Design review: a minibinder against the invertase inhibitor from Coffea

The target is the invertase inhibitor from Coffea. Every structure shown and every effect on binding described here comes from a structure prediction model, and none of it has been tested in a laboratory.

Target sequence: MELSWSHRSSYFPLLLFFLAFLGYYSSCGEATQDLIERVCSKSKDPSFCTKALESDPRSRTANLAGLCQISIDLSTTNAKSTQALVTSLGKKATDKISKEIYNTCLENYTNSISVLGDCTKRLQAGDYAGVNIKASAAQTEVDTCDECFKERKLPEPPTLTNACQKEQKLCNIILVTANMLQGN

Starting binder sequence: MSRILTDEELDEQLEGAAEEAIRGKRAFRRSRGRRRTRRDDREDRETYRRRLEKMKKRAYEYRRML

A model of the two together, with the target as the first chain:
Amino acid sequence: MELSWSHRSSYFPLLLFFLAFLGYYSSCGEATQDLIERVCSKSKDPSFCTKALESDPRSRTANLAGLCQISIDLSTTNAKSTQALVTSLGKKATDKISKEIYNTCLENYTNSISVLGDCTKRLQAGDYAGVNIKASAAQTEVDTCDECFKERKLPEPPTLTNACQKEQKLCNIILVTANMLQGN
Amino acid sequence: MSRILTDEELDEQLEGAAEEAIRGKRAFRRSRGRRRTRRDDREDRETYRRRLEKMKKRAYEYRRML
């Protein structure tokens, strides 16, 4: 094994500075990517978490609080999309029981959107335990919608099941980031 | 940085959040013109207990990761 990079060159000090400089930039980029990986390794679905956070261009330079805010924003966007989906499903339903379920689901997603707005306020105030509690409340609202179908022994439309699963995973990222903020 | 809550403080805040959820449910029913009934009150008490249980389980699981 013979690697001789120090031969004859009077530019050895400059090469060390150049390599150190490259390592510095790589560490900064790797540190940001390392943060996303640290967060997502604690989530319920690490690959979903990574894709979700990376879908927002702000994640490239975000600190932990920034990743928390991104996850709140992603959760809010999906909750609003799901609220619209539930409204549409409720209009199409013709039986009384299904209409009652979709009205309950509409309530759940309406409340979750409000609670996610509270997450942003808690985060901005540095109340990271409050973020965690509010995100947990949002997940419980979303769970209630799915539970209504199970309780009535009716099939949930796959589109709504998928939207709920996505919302749960997004809120889970809020919980992870808020928990890590509490511990710092 | 935010401090870590004591168990008593955490429980109190979780109870507050579960109460807030019930207030939101009642507000939604009012916005839809629905009258509050004794059946609604019983269902709301059960909803409170279930939500608090789920939120406590989740919160203490994440506390163990601190």
């Amino acid at each position: 094994m013979e690697l001789s990079w120090s031969h004859r060159s009077s530019y050895f000090p400059l090469l060390l500075f150049f390599l150190a400089f490259l390592g510095y930039y790589s560490s900064c980029g790797e540190a940001t990517q390392d943060l996303i990986e640290r967060v997502c390794s604690k989530s319920k679905d690490p690959s979903f978490c990574t894709k979700a956070l990376e879908s927002d261009p702000r994640s490239r330079t975000a600190n932990l609080a920034g990743l928390c805010q991104i996850s709140i924003d992603l959760s809010t966007t999906n909750a609003k999309s799901t609220q619209a989906l539930v409204t549409s499903l409720g209009k199409k339903a013709t039986d009384k029981i299904s209409k009652e379920i979709y009205n309950t689901c509409l309530e759940n997603y309406t409340n979750s959107i409000s609670v996610l707005g509270d997450c942003t306020k808690r985060l901005q105030a540095g109340d990271y335990a409050g973020v965690n509690i509010k995100a947990s409340a949002a997940q419980t609202e979303v769970d209630t919608c799915d539970e209504c179908f199970k309780e009535r022994k009716l099939p949930e439309p796959p589109t709504l099941t998928n939207a709920c699963q996505k919302e749960q995973k997004l809120c889970n990222i809020i919980l992870v980031t808020a928990n890590m903020l509490q511990g710092n | 940085m935010s401090r870590i809550l004591t168990d008593e403080e955490l429980d109190e805040q979780l109870e507050g959040a579960a109460e807030e959820a019930i207030r939101g449910k009642r507000a939604f029913r009012r916005s839809r013109g629905r009258r509050r009934t004794r059946r609604d009150d019983r269902e709301d008490r059960e909803t409170y207990r279930r939500r608090l249980e789920k939120m406590k389980k989740r919160a203490y699981e994440y506390r163990r990761m601190l």

The first variant carries L5F+Y62E, with the starting design serving as the running best. L5 lies in the binder's N-terminal loop and packs against the target's A129. Y62, on the second helix, lies over L175, V176 and N179 of the target, hydrogen-bonds to N172 through its side chain and to N179 through its backbone. Looked at L5F+Y62E today. Predicted call: reduces binding, and by a large margin. The model finds no dependable placement for this binder, so there are no new contacts to read. A likely contributor is the glutamate, a charged chain with no ring to cover L175 and V176, but the two mutations are not separated here. The starting design stays the running best.

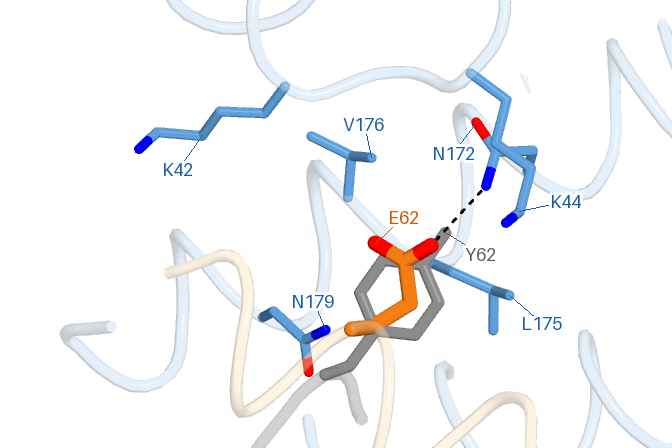
Close-up of Y62E near the target's N172, L175, V176 and N179, with the old side chain in gray, the new one in orange and the target's residues in blue. In every panel, a dashed line is a polar contact in that particular model; the discussion ignores those that don't recur across predictions.

The second variant has a single mutation, F28L. F28 is on the binder's first helix, where its ring rests on L106 and E107 of the target. The binder bearing F28L is predicted to stick to the target much worse than the running best. Again the model gives no trustworthy pose, so the loss cannot be traced contact by contact. Leucine is still hydrophobic but smaller and not aromatic, which suggests that greasiness alone is not enough at this position. F28 is kept.

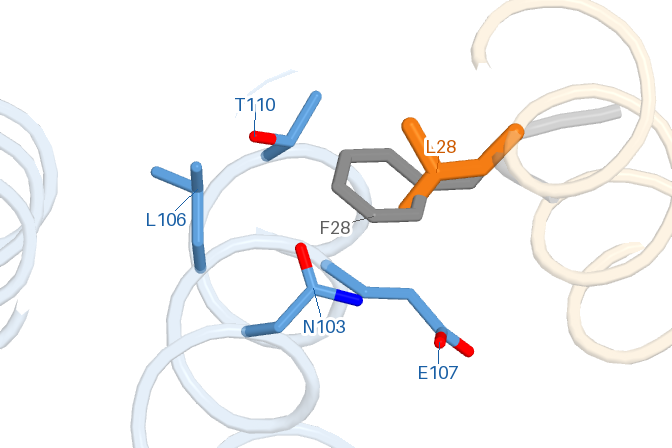
Close-up of F28L beside the target's L106 and E107, with the variant laid onto the earlier design's pose.

Next comes L14A+L66Y. L14, on the first helix, packs on the target's I133, while L66, the binder's last residue, packs on N179 and Q182. When you put L14A+L66Y into the binder, predicted affinity for the target falls sharply. No reliable arrangement of the two chains emerges. Alanine is much smaller than leucine and would probably leave I133 less well covered, though the tyrosine at the other end may share the blame. Neither mutation is carried forward.

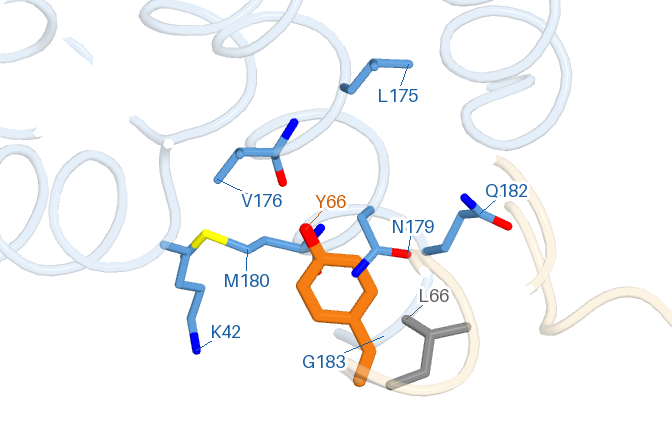
Close-up of L66Y near the target's N179 and Q182, with the variant laid onto the earlier design's pose.

F28R+L66Y returns to two positions already seen. In the running best, F28 still covers L106 and E107, and L66 still packs on N179 and Q182. Regarding the target, the F28R+L66Y variant is predicted to be a far worse binder than the running best. This time the pose can be read. R28 forms a salt bridge with the target's E107 and a hydrogen bond to N111, and Y66 moves to K42, packing on it and hydrogen-bonding to its backbone. But the binder's K25 loses its own salt bridge with E107, and R32 loses its hydrogen bond to N103. One inference is that the arginine largely takes over a charge pairing K25 already supplied, while giving up the ring's contact with L106. The running best is unchanged.

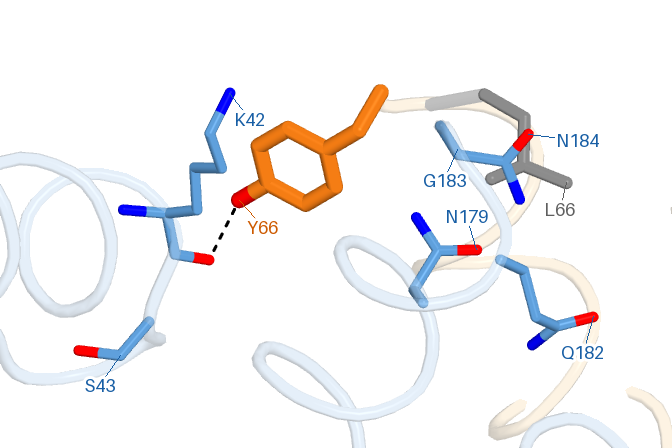
Close-up of L66Y with the target's K42, N179 and Q182.

F28Y+Y62N alters both helices at once. F28 has its contacts with L106 and E107, and Y62 has its broad contact with L175, V176 and N179 plus its hydrogen bonds to N172 and N179. Provided F28Y+Y62N is present, the binder's hold on the target is predicted to loosen, plainly though not drastically. The binder shifts on the target. Y28 has no lasting contact, and N62 hydrogen-bonds to S136 and Q139 and packs only on L175. L14 also comes away from I133, and K25 loses its salt bridge with E107. Asparagine is polar and smaller than tyrosine, so it probably cannot cover the same surface, but the pair does not show which mutation matters more. Both are dropped.

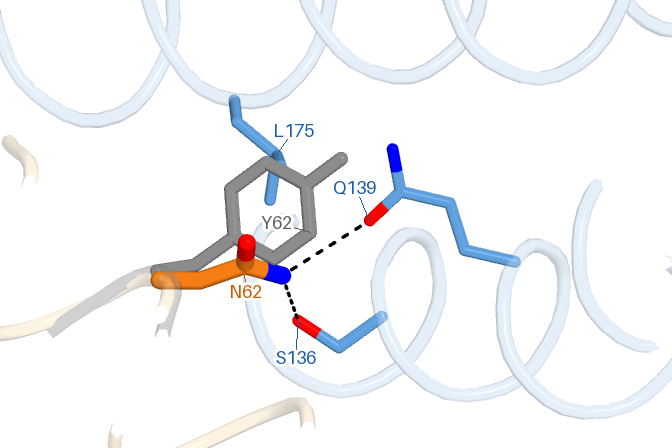
Close-up of Y62N with the target's S136, Q139 and L175, with the old binder laid onto the new pose.

M55V falls in the middle of the second helix, where M55 packs on the target's S136 and A137. Scored M55V. Predicted verdict: loss, a large one. The model offers no pose solid enough to describe. Valine is shorter than methionine, so it may not reach the small residues across from it. M55 stays.

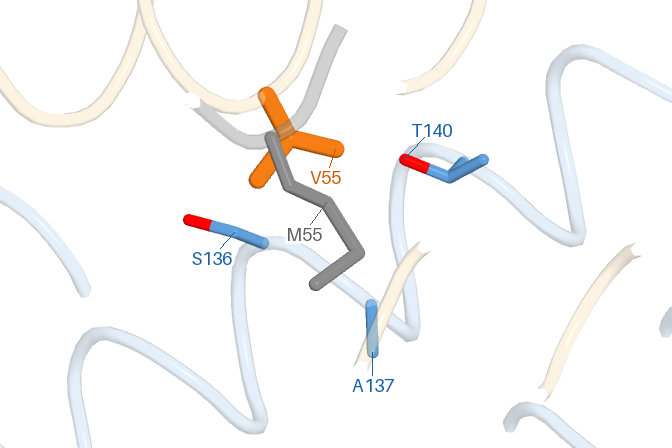
Close-up of M55V facing the target's S136 and A137.

L5I+E20D pairs two conservative swaps. L5 packs on A129. E20, on the first helix, forms a salt bridge with the target's K134, although it also sits near the like-charged D118. Looked at L5I+E20D today. Predicted call: reduces binding, strongly. I5 keeps the contact with A129, but D20 makes only marginal contact with K134. Elsewhere, K25 loses its salt bridge with E107 and F28 loses its packing on L106. Aspartate has the same charge on a shorter chain, so reach is a reasonable explanation for the weakened K134 contact, if not for the whole loss. The running best keeps L5 and E20.

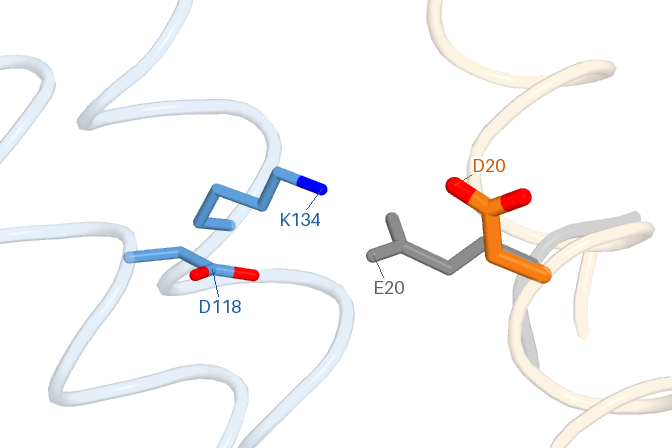
Close-up of E20D near the target's D118 and K134.

R51V removes a charge from the second helix. R51 packs on the target's T140 and forms a salt bridge with E141. The binder bearing R51V is predicted to stick to the target much worse than the running best. V51 still packs on T140, but it cannot pair with E141. The whole binder also moves, and K25 swaps its E107 partner for E151. The lost charge pairing is the likeliest reason, since the contact with T140 survives. R51 is retained.

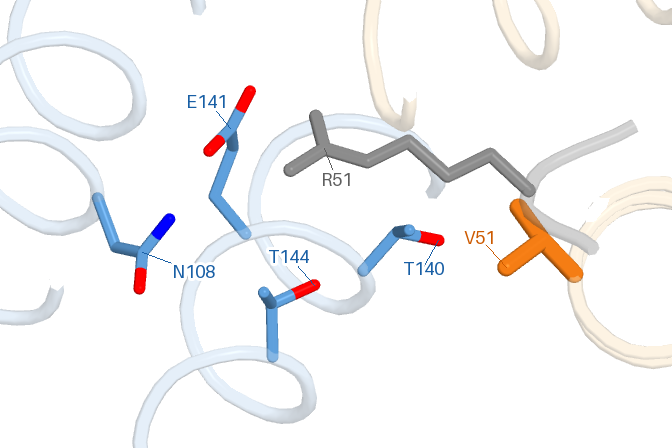
Close-up of R51V with the target's T140 and E141.

S2F puts a large aromatic residue into the N-terminal loop, where S2 packs on the target's Y128. When you put S2F into the binder, predicted affinity for the target falls, by a clear but not extreme amount. F2 keeps Y128 and adds contact with G126. The contacts therefore do not explain the result, and it is a reminder that more contact does not guarantee a better prediction. S2 remains.

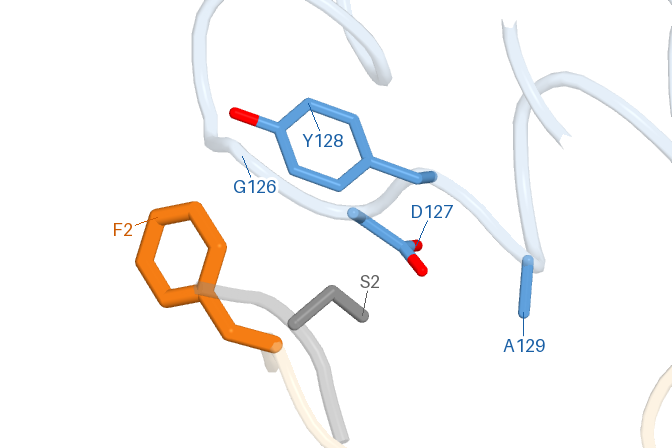
Close-up of S2F with the target's G126 and Y128.

Y62D tests position 62 by itself. The tyrosine is the same one as before, packed on L175, V176 and N179 and hydrogen-bonded to N172 and N179. Regarding the target, the Y62D variant is predicted to be a far worse binder than the running best. No dependable pose comes out. With no second mutation to share the blame, the loss belongs to this swap, probably because a small charged side chain is a poor cover for L175 and V176. Y62 is kept.

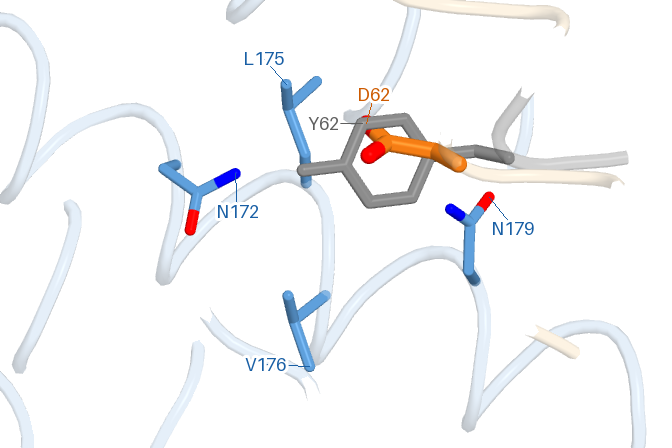
Close-up of Y62D near the target's N172, L175, V176 and N179.

R32Q+T47L changes one residue on each helix. R32 hydrogen-bonds to the target's N103, while T47 has no lasting contact. Provided R32Q+T47L is present, the binder's hold on the target is predicted to tighten. The visible changes are small: Q32 lies only at the edge of N103, and L47 just reaches T144. These contacts do not account for the improvement, and the credit cannot be divided between the two. Both mutations are carried forward in the new running best.

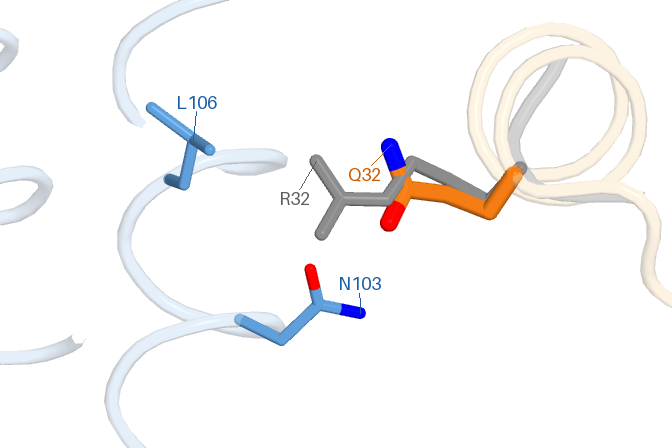
Close-up of R32Q near the target's N103 and L106.

A21G is made on that updated design. A21, on the first helix, makes only slight contact with the target's N111 and E141. Scored A21G. Predicted verdict: gain. G21 has the same slight contacts. Nearby, the binder's M55 now also packs on T140, while R58 no longer packs on S136. Losing a methyl group may let the helices settle a little differently, but the contacts give only weak support for that. A21G joins the running best.

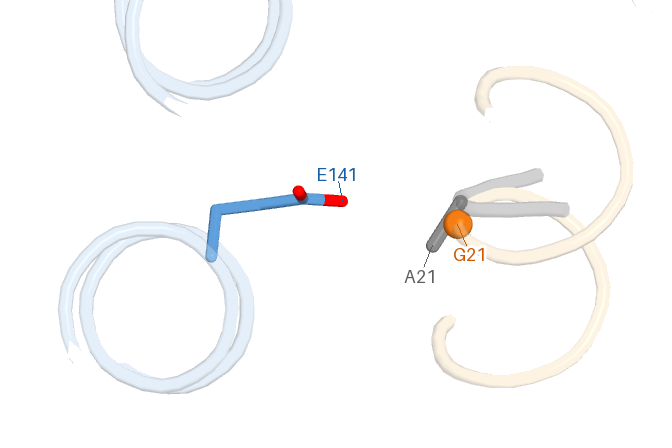
Close-up of A21G beside the target's E141.

E20Y replaces the glutamate that pairs with the target's K134 and sits close to D118. Looked at E20Y today. Predicted call: reduces binding, by a wide margin. Y20 finds new partners, hydrogen-bonding to S114 and packing on V115, but the salt bridge with K134 is gone, and the binder's Q32 loses its hydrogen bond to N103. The likely reason is that an uncharged tyrosine cannot replace the charge pairing with K134. E20 stays.

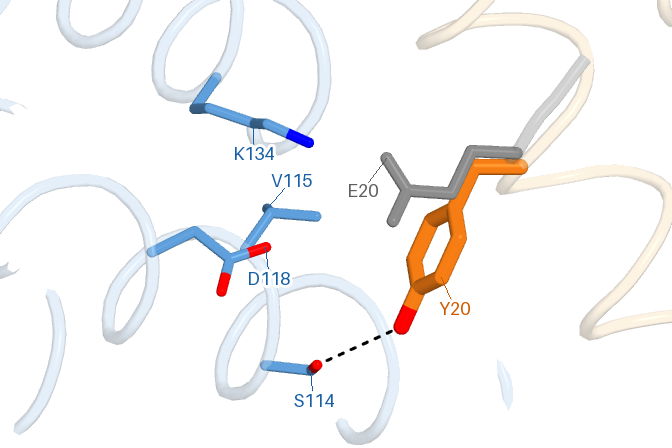
Close-up of E20Y with the target's S114, V115, D118 and K134.

Q13R+M65Q again touches both helices. Q13 packs on the target's I133, and M65 only grazes N179. The binder bearing Q13R+M65Q is predicted to stick to the target better than the running best. R13 still packs on I133 and adds a salt bridge with D127, while Q65 grazes N179 much as the methionine did. A positive charge suits the acidic D127, so R13 is the more readable half of the pair, but M65Q is not ruled out as a contributor. Both are carried forward.

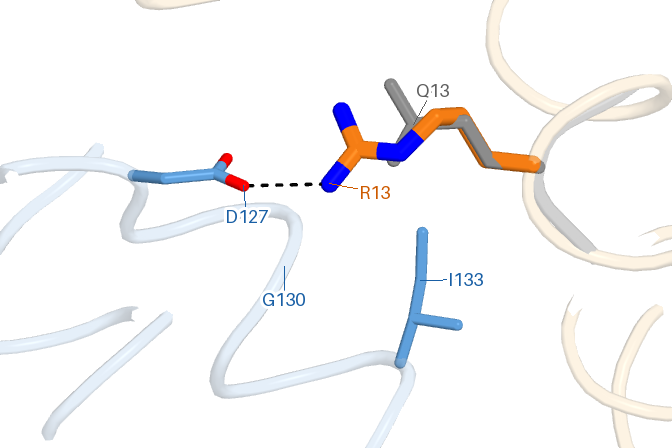
Close-up of Q13R with the target's D127 and I133.

L14M+E20P alters two neighbors on the first helix. L14 packs on I133, and E20 holds its salt bridge with K134. When you put L14M+E20P into the binder, predicted affinity for the target falls sharply. The model cannot place the binder reliably. Proline commonly disrupts a helix and also removes the charge that pairs with K134, so it is a plausible culprit, though L14M is not cleared. Neither is kept.

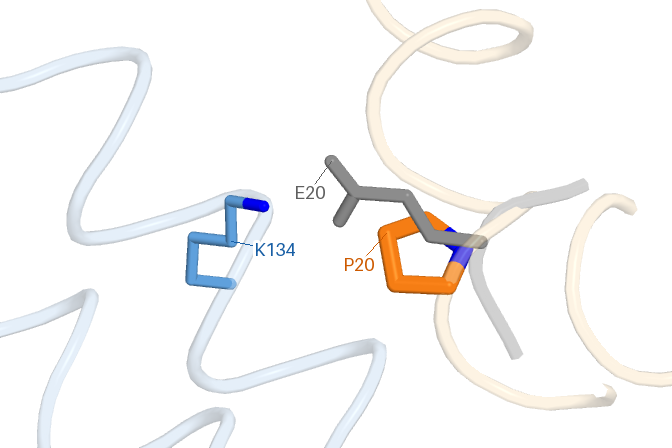
Close-up of E20P near the target's K134, with the variant laid onto the earlier design's pose.

L10N+Y62F works at both ends of the interface. L10, on the first helix, packs on I133, and Y62 has its usual packing and hydrogen bonds. Regarding the target, the L10N+Y62F variant is predicted to be a far worse binder than the running best. F62 still packs on L175, V176 and N179, but the hydrogen bonds to N172 and N179 are gone. N10 has only slight contact with A129 and I133. Both changes plausibly cost something: a polar residue now faces I133, and phenylalanine has no hydroxyl group. The running best keeps L10 and Y62.

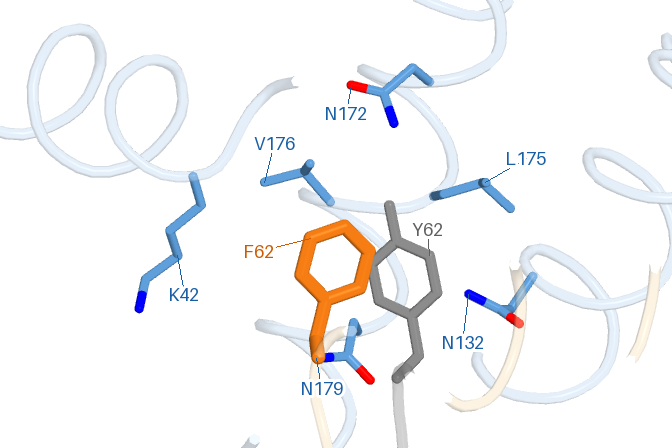
Close-up of Y62F with the target's N172, L175, V176 and N179.

M1S changes the binder's first residue, which makes only slight contact with the target's G126. Provided M1S is present, the binder's hold on the target is predicted to stay about the same. S1 has no lasting contact with the target, and little was there to lose. Elsewhere, the binder's K54 gains a salt bridge with D143, without a visible benefit. The mutation is not carried forward.

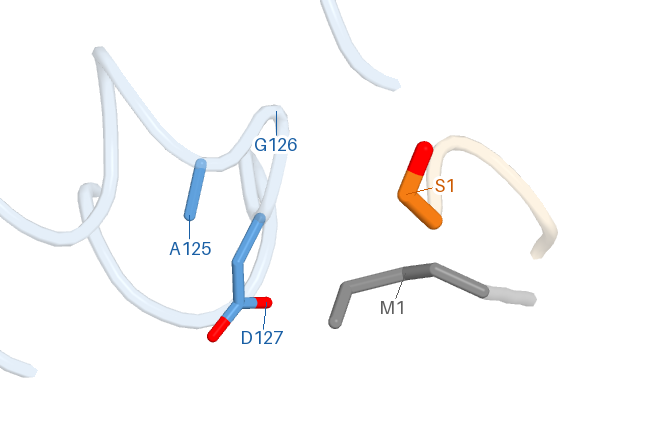
Close-up of M1S near the target's G126 and D127.

The overall best is therefore the starting design plus R32Q, T47L, A21G, Q13R and M65Q, and it is predicted to be a far better binder than the start.

Final binder sequence: MSRILTDEELDERLEGAAEEGIRGKRAFRRSQGRRRTRRDDREDRELYRRRLEKMKKRAYEYRRQL

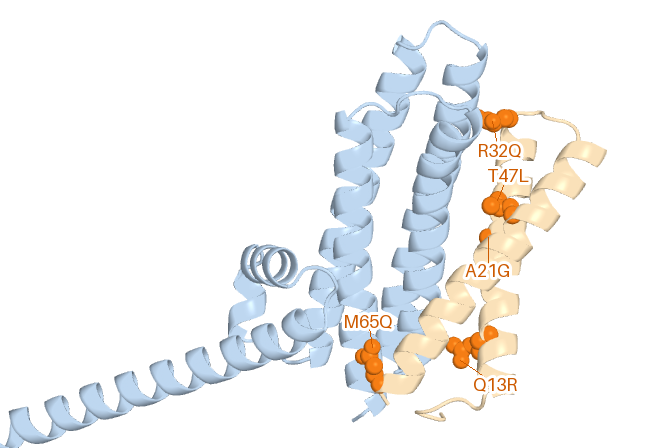
The whole final complex, with the target in pale blue, the binder in pale orange and the side chains that differ from the start as orange spheres.

What the predictions favor for this target is a set of hydrophobic anchors surrounded by well-matched charges. On the second helix, position 62 calls for tyrosine: aspartate alone is predicted to be very costly, and glutamate, asparagine and phenylalanine all appear in losing pairs. The ring covers L175 and V176, and the hydrogen bonds to N172 and N179 probably help. Position 55 favors methionine over the shorter valine. Position 51 favors arginine, which pairs with E141.

On the first helix, position 28 favors phenylalanine over L106 and E107. Leucine alone fails there, and arginine and tyrosine do no better in combination. Position 20 favors glutamate, whose salt bridge with K134 is lost with tyrosine; aspartate and proline also lose, but alongside other changes. Leucines at 10 and 14 suit I133, though every test of them came with a partner mutation, as did those at L5 and L66, so these four deserve less certainty.

The target's acidic patches, at D127, E107, E141, E147 and E151, invite lysine or arginine, and the final design meets them with R13, K25, R51, R50 and K54. It is best to avoid acidic residues facing L175 and V176, shortened side chains at the anchors, and extra aromatic bulk at position 2. The predicted gains come from lightly engaged positions or from adding a charge while keeping an existing contact. That makes the edges of this interface the more promising place to explore, with the anchors left alone.